Sequence swaps in a minibinder against a polymerase beta nucleotidyltransferase domain

The target is a bacterial polymerase beta nucleotidyltransferase domain-containing protein.

Target sequence: MNGELKPEYRRRIIEILTANPKVERVVLFGSRARGEARPASDVDLALYGKDLTLADLARFQAELEETDIPQRIDLILADAIDNLSLRNQIETEGIEWFRRRREEAVP

Starting binder sequence: MDREELRRAAERLLEEIRQYLRQREDSNPTAHFFAQQLEKLLRGEDGGEEYYAEVAAVIAVVRRFLRQQ

Predicted complex (target, then binder):
Amino acid sequence: MNGELKPEYRRRIIEILTANPKVERVVLFGSRARGEARPASDVDLALYGKDLTLADLARFQAELEETDIPQRIDLILADAIDNLSLRNQIETEGIEWFRRRREEAVP
Amino acid sequence: MDREELRRAAERLLEEIRQYLRQREDSNPTAHFFAQQLEKLLRGEDGGEEYYAEVAAVIAVVRRFLRQQ
């Protein structure tokens, strides 16, 4: 561990988010993805999933608030981003924490 | 909460987020994302229950975000 984010926190975050089957990918971006984070820095996550809603995001926030994770976790819906510059930033610098695998992807 | 109150709350939150962004000058992608979502919702008149459920959800998310600032 280099002191970025405890693996147990990352694992717990992924468990909460991916319990919802609409979540297809979870991508870390921002200062932690750029290697510029301090231990107290926020955790910026982009959630991919075309069926995800802001109600889902609100539910994720409430669940994350119930954890003992001290860092602030900021969530955005990647498929709802209108700003192409932000979308490209996430695609360029983002670090994928999770990608859902589909066993019936191609016949 | 009635639909008119939801729209007014969203308008107030959008102004608060804009003030937050002006005062910091540094980029905050989450605040920009929320401002965009509020702007889209306030510009739209696509009534119905799903629309107002989304308005209520974004209000809850944004209030939590601003409280932690």

All structures and binding outcomes here are computed predictions, not measurements.

Say whether T30→V in the binder's second helix raises predicted binding. It does. Threonine and valine both rest against D74 and I76 on a target strand. The swap trades a hydroxyl for a methyl group while keeping the shape, which probably suits the nonpolar I76. V30 enters the parent sequence, the best design so far and the basis for each new trial.

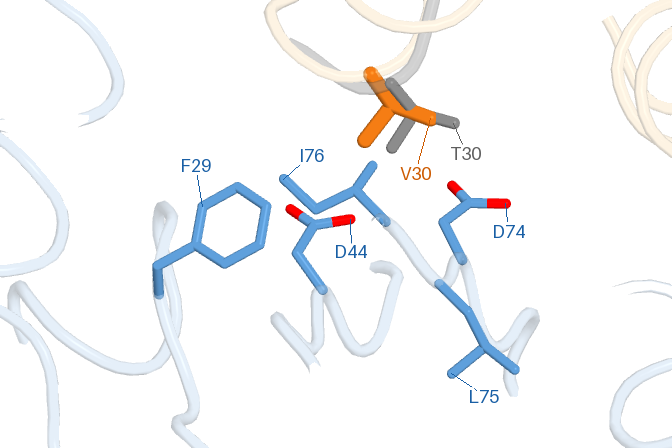
T30→V near target D74 and I76, with the old side chain gray, the new one orange and target residues blue. In every panel, a dashed line is a polar contact in that particular model; the description keeps to bonds found in a majority of the models.

Does the F33→M variant show enhanced predicted affinity over the parent sequence? No, it is greatly diminished. In the second helix, the binder's F33 lies against target I76, L77, A80 and I81. With methionine, the binder cannot be placed reliably on the target. A flexible chain is probably a poor substitute for a broad, rigid ring on this hydrophobic patch.

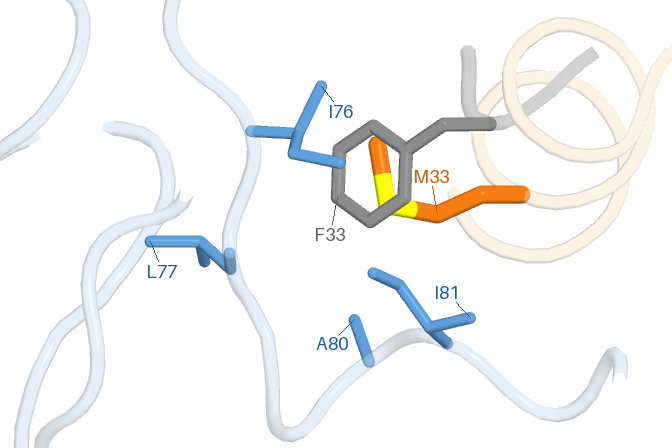
F33→M with target I76, L77, A80 and I81.

Is this binder improved by F34→Y, Q36→K, A57→G and V61→P together? It appears not; predicted binding worsens sharply. Positions 34 and 36 keep their contacts, but in the third helix G57 only grazes target L54 and A55, and P61 shifts from target A58 to L57. The binder's Q37 also loses its hydrogen bond to the target's A80 backbone. Glycine and proline both tend to destabilize helices, a plausible cause, though no swap is tested alone.

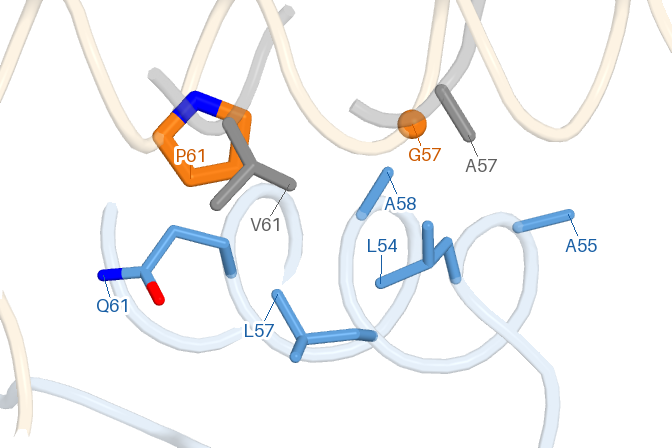
A57→G and V61→P near target L54, A55, L57 and A58.

Say whether combining L13→Y, D26→G, P29→F and F34→L raises predicted binding. It doesn't; binding is about flat, and the parent sequence stays. Binder positions 13 and 26 lie away from the interface. The new ring at 29 keeps proline's contact with target L86 and exchanges target F29 for Q89, while leucine at 34 gives up a faint touch on target L75. These changes may be minor or may offset one another.

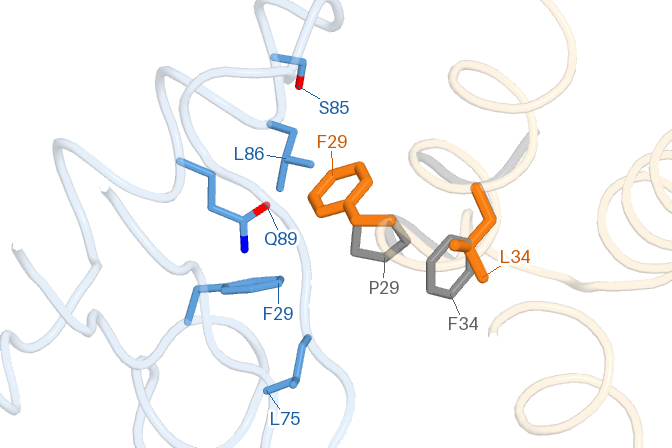
P29→F and F34→L near target F29, L75, L86 and Q89.

Does the variant with A57→P and Q68→K show enhanced predicted affinity? No, it is diminished. P57 still meets target A55 but leaves L54, and the binder's nearby E54 loses its hydrogen bond to the target's L54 backbone. K68 gives up glutamine's hydrogen bond to target R72. Either a proline distorting the third helix or the lost polar contact could be responsible.

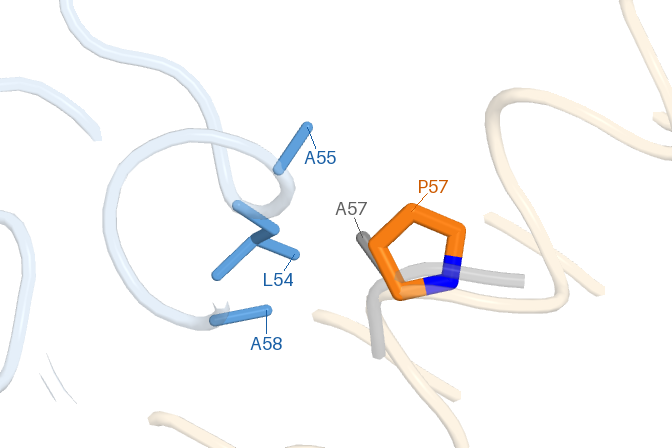
A57→P beside target L54, A55 and A58.

Is this binder improved by Q68→R alone? It appears not; predicted binding hardly changes, and the swap is not kept. Near the end of the third helix, arginine still leans on target R72 but lacks glutamine's hydrogen bond to it. That bond seems dispensable, which makes proline the likelier culprit in the previous trial.

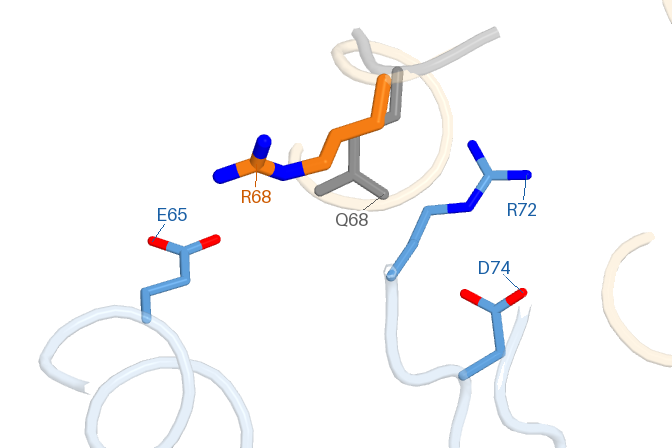
Q68→R near target E65, R72 and D74.

Say whether V61→L with Q68→S raises predicted binding. It does, and both swaps join the parent sequence. Where valine meets only target A58, leucine reaches target L54 and L57 as well. S68 preserves the hydrogen bond to target R72, and the binder's E54 gains one to the target's A55 backbone, while its F33 shifts from target A80 and I81 toward L54. Fuller hydrophobic packing by leucine, which also favors helices, is a reasonable explanation, but serine may contribute.

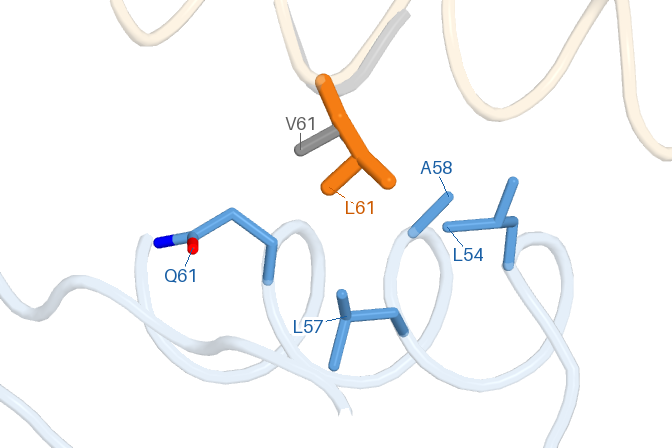
V61→L against target L54, L57, A58 and Q61.

Does the F34→V variant show enhanced predicted affinity over the parent sequence? No, it is far weaker. The binder loses a light touch on target L75 and the hydrogen bond from its E54 to the target's A55 backbone. Losing L75 hardly explains the drop, since the earlier leucine variant loses it too and holds level. Valine, smaller and branched close to the backbone, may support the binder's own fold less well.

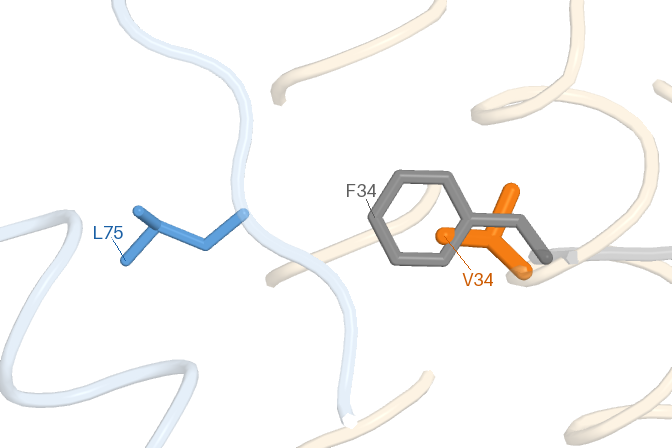
F34→V near target L75.

Is this binder improved by F33→W with F34→Y? It appears not; predicted binding is about the same, so neither is carried forward. Tryptophan keeps phenylalanine's contacts with target L54, I76 and L77, adds L57 and I81, and hydrogen-bonds to the target's A80 backbone. Y34 still brushes target L75. However, the binder's P29 leaves target F29, and its Q36 loses a hydrogen bond to the target's D82 backbone. The patch seems to accept a larger ring, with losses nearby perhaps cancelling the gains.

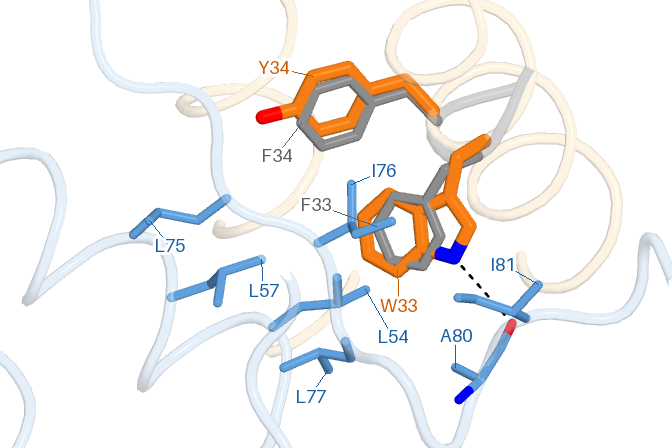
F33→W and F34→Y among target L54, L57, L75, I76, L77, A80 and I81.

Say whether the set K40→R, L41→I, E54→D and Q69→S raises predicted binding. It doesn't; it lowers it. R40 retains the salt bridge to target D82 and adds a hydrogen bond to the target's A80 backbone, while S69 gains one to target R72. The shorter D54 still bonds to the backbone of target L54 and A55 but no longer reaches T53, and I41 loses a slight contact with target L54. The lost packing may outweigh the new bonds, though the contacts give no clear answer.

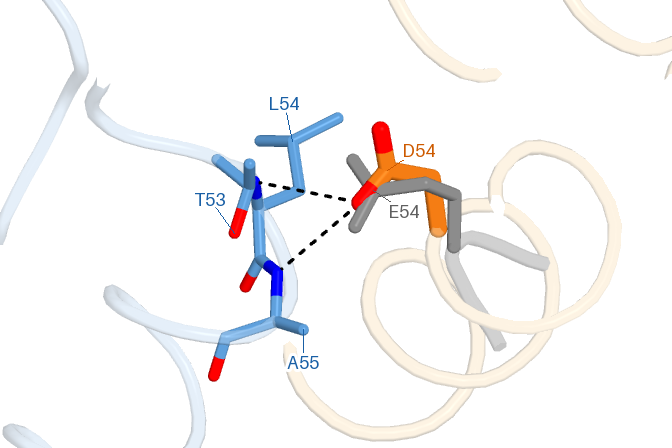
E54→D beside target T53, L54 and A55.

Does the variant with V58→Q, L61→F, R64→E and F65→R show enhanced predicted affinity? No, it is much diminished. Along the third helix, Q58 loosens its hold on target L54, and F61 trades target L54, L57 and A58 for Q61. Reversing the charge at 64 removes the salt bridge to target E65. R65 forms a new one with target D74 but sits close to the like-charged target R72. Poorer hydrophobic fit and mismatched charges probably both matter.

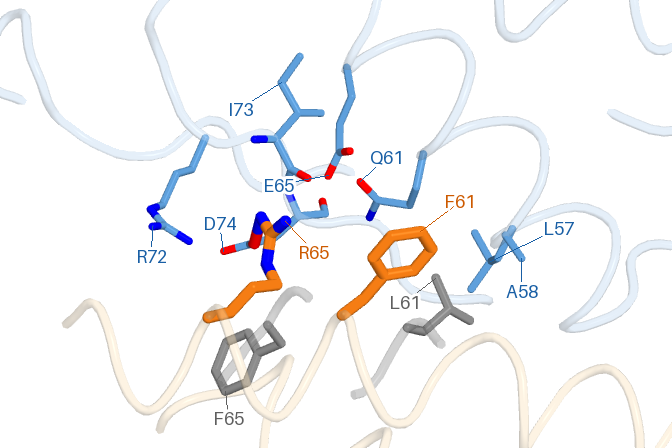
F65→R and L61→F near target L57, A58, Q61, R72 and D74.

Is this binder improved by P29→A, K40→P, E54→I and L61→V? It appears not; predicted binding worsens greatly, and no dependable bound arrangement emerges. In the parent sequence, P29 meets target F29 and L86, K40 pairs with target D82, E54 bonds to the target's backbone, and L61 nestles against target L54, L57 and A58. The swaps disturb all these sites and put a proline in the second helix, so no single cause can be picked out.

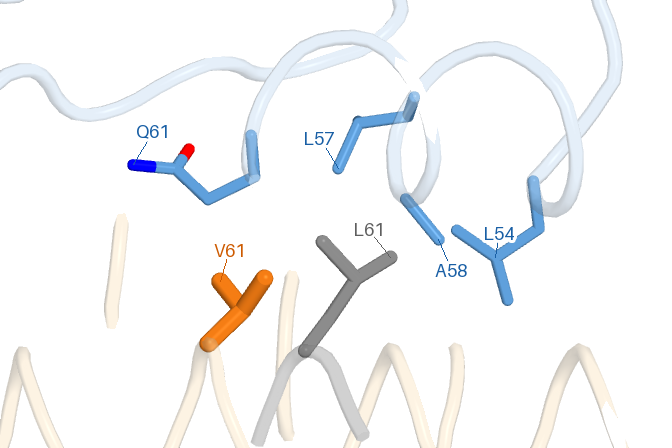
L61→V with target L54, L57, A58 and Q61.

Say whether Q37→M, E54→S, V58→G and Q69→E together raise predicted binding. They don't; they lower it sharply. M37 still touches target L54, but its side chain cannot make glutamine's hydrogen bond to the target's A80 backbone. S54 loses the bonds to the backbone of target L54 and A55, and G58 scarcely reaches target L54. E69 gains a salt bridge with target R72, albeit near the negative target D42, which apparently cannot repay these losses.

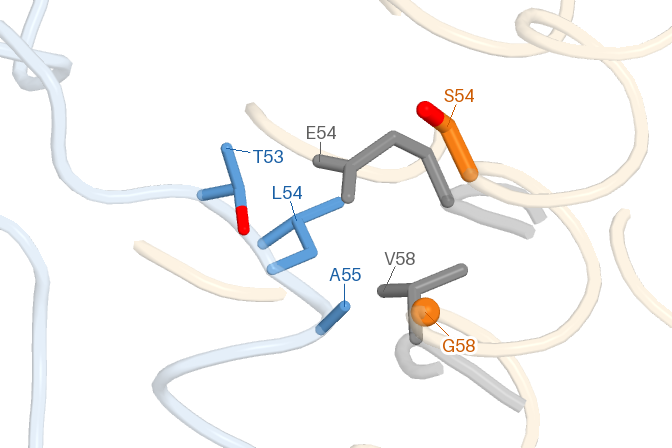
E54→S and V58→G near target T53, L54 and A55.

Does the variant with E54→H, L61→I, R64→A and S68→A show enhanced predicted affinity? No, it is far lower. H54 keeps touching target L54 but drops glutamate's backbone hydrogen bonds. I61 meets target L57 and A58 without reaching L54. The alanines remove the salt bridge to target E65 and the hydrogen bond to target R72. The third helix thus loses polar anchors along its length, which probably adds up.

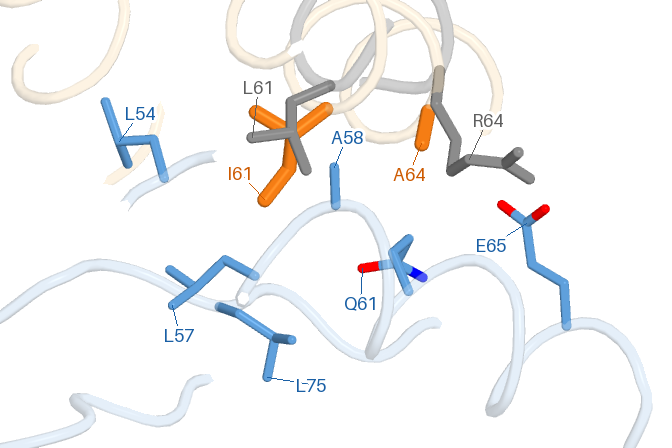
L61→I and R64→A near target L54, L57, A58, Q61 and E65.

Is this binder improved by L61→D with Q69→D? It appears not; predicted binding is much worse. D61 abandons target L54, L57 and A58 and only skims target Q61, while the binder's Q37 and E54 each lose a hydrogen bond to the target's backbone. Position 69 gives up merely a faint contact with target R72. The likelier cause is therefore a charged side chain facing a nonpolar surface.

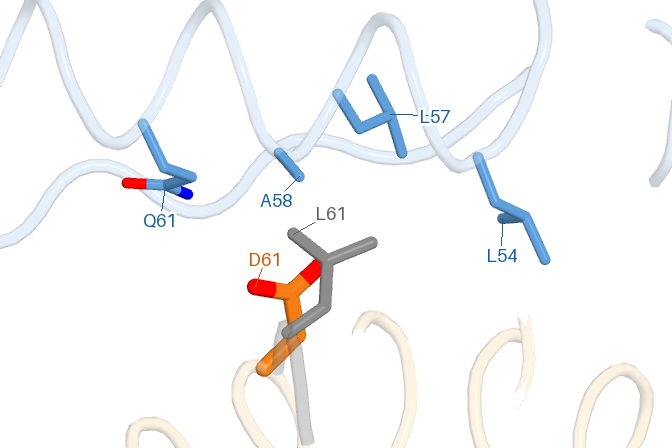
L61→D facing target L54, L57, A58 and Q61.

Say whether P29→G with E54→H raises predicted binding. It doesn't; it lowers it. Glycine leaves target F29 and barely reaches target L86. Histidine again lacks the hydrogen bonds to the backbone of target L54 and A55. Those groups sit at the start of a target helix, where exposed amides generally welcome a carboxylate, so glutamate may be hard to replace. Glycine could share the blame.

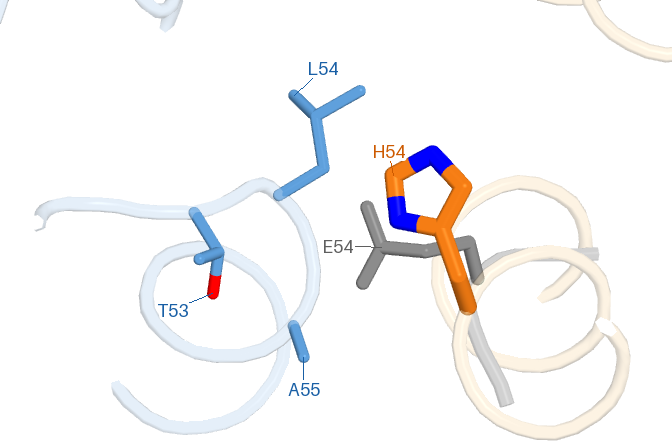
E54→H beside target T53, L54 and A55.

Does the variant with A9→E, P29→K, Q36→E and G48→S show enhanced predicted affinity? Yes, it is enhanced, and all four swaps are kept. K29 preserves contact with target F29 and L86 while adding a hydrogen bond to target Q89 and a salt bridge to target E93, despite the positive target R34 nearby. E36 keeps a hydrogen bond to the target's D82 backbone, adds one to that of N83 and touches target I81, though it sits near D82's negative charge. The binder's K40 also gains a bond to the target's A80 backbone. Positions 9 and 48 lie off the interface, so 29 and 36 are the likelier contributors, but neither is isolated.

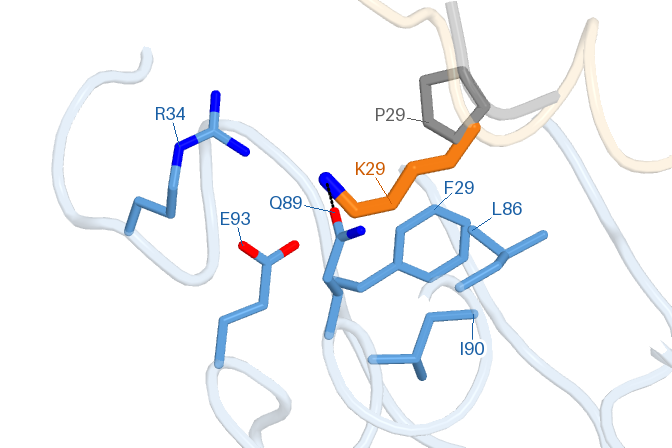
P29→K among target F29, R34, L86, Q89 and E93.

This design is the best overall and is predicted to bind far better than the start. It carries A9→E, P29→K, T30→V, Q36→E, G48→S, V61→L and Q68→S.

Final binder sequence: MDREELRREAERLLEEIRQYLRQREDSNKVAHFFAEQLEKLLRGEDGSEEYYAEVAAVIALVRRFLRSQ

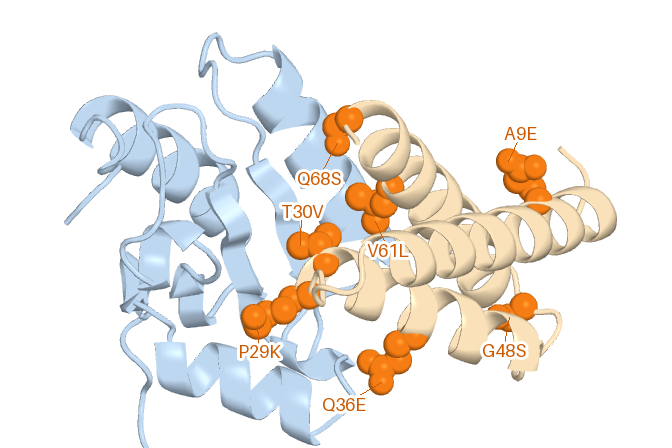
The whole final complex, with the target pale blue, the binder pale orange and side chains that differ from the start as orange spheres.

The predictions favor a hydrophobic center on the binder: valine at 30 against target I76, an aromatic ring at 33 over target L54, I76 and L77, and leucine at 61 against target L54, L57 and A58. The binder's A57 and V58 complete this surface, and its position 34 seems to need a large side chain despite little target contact.

Around that center, the favored binder residues are polar. Q37 and E54 bond to the target's backbone, K40 pairs with target D82, and R64 pairs with target E65. K29, reaching target E93, and E36, beside the target's D82–N83 loop, are favored as part of a group, while position 68 is more forgiving. The predictions argue against methionine at 33, valine at 34, aspartate at 61, replacing E54, and introducing glycine or proline into the contacting helices, although only the first two are tested alone.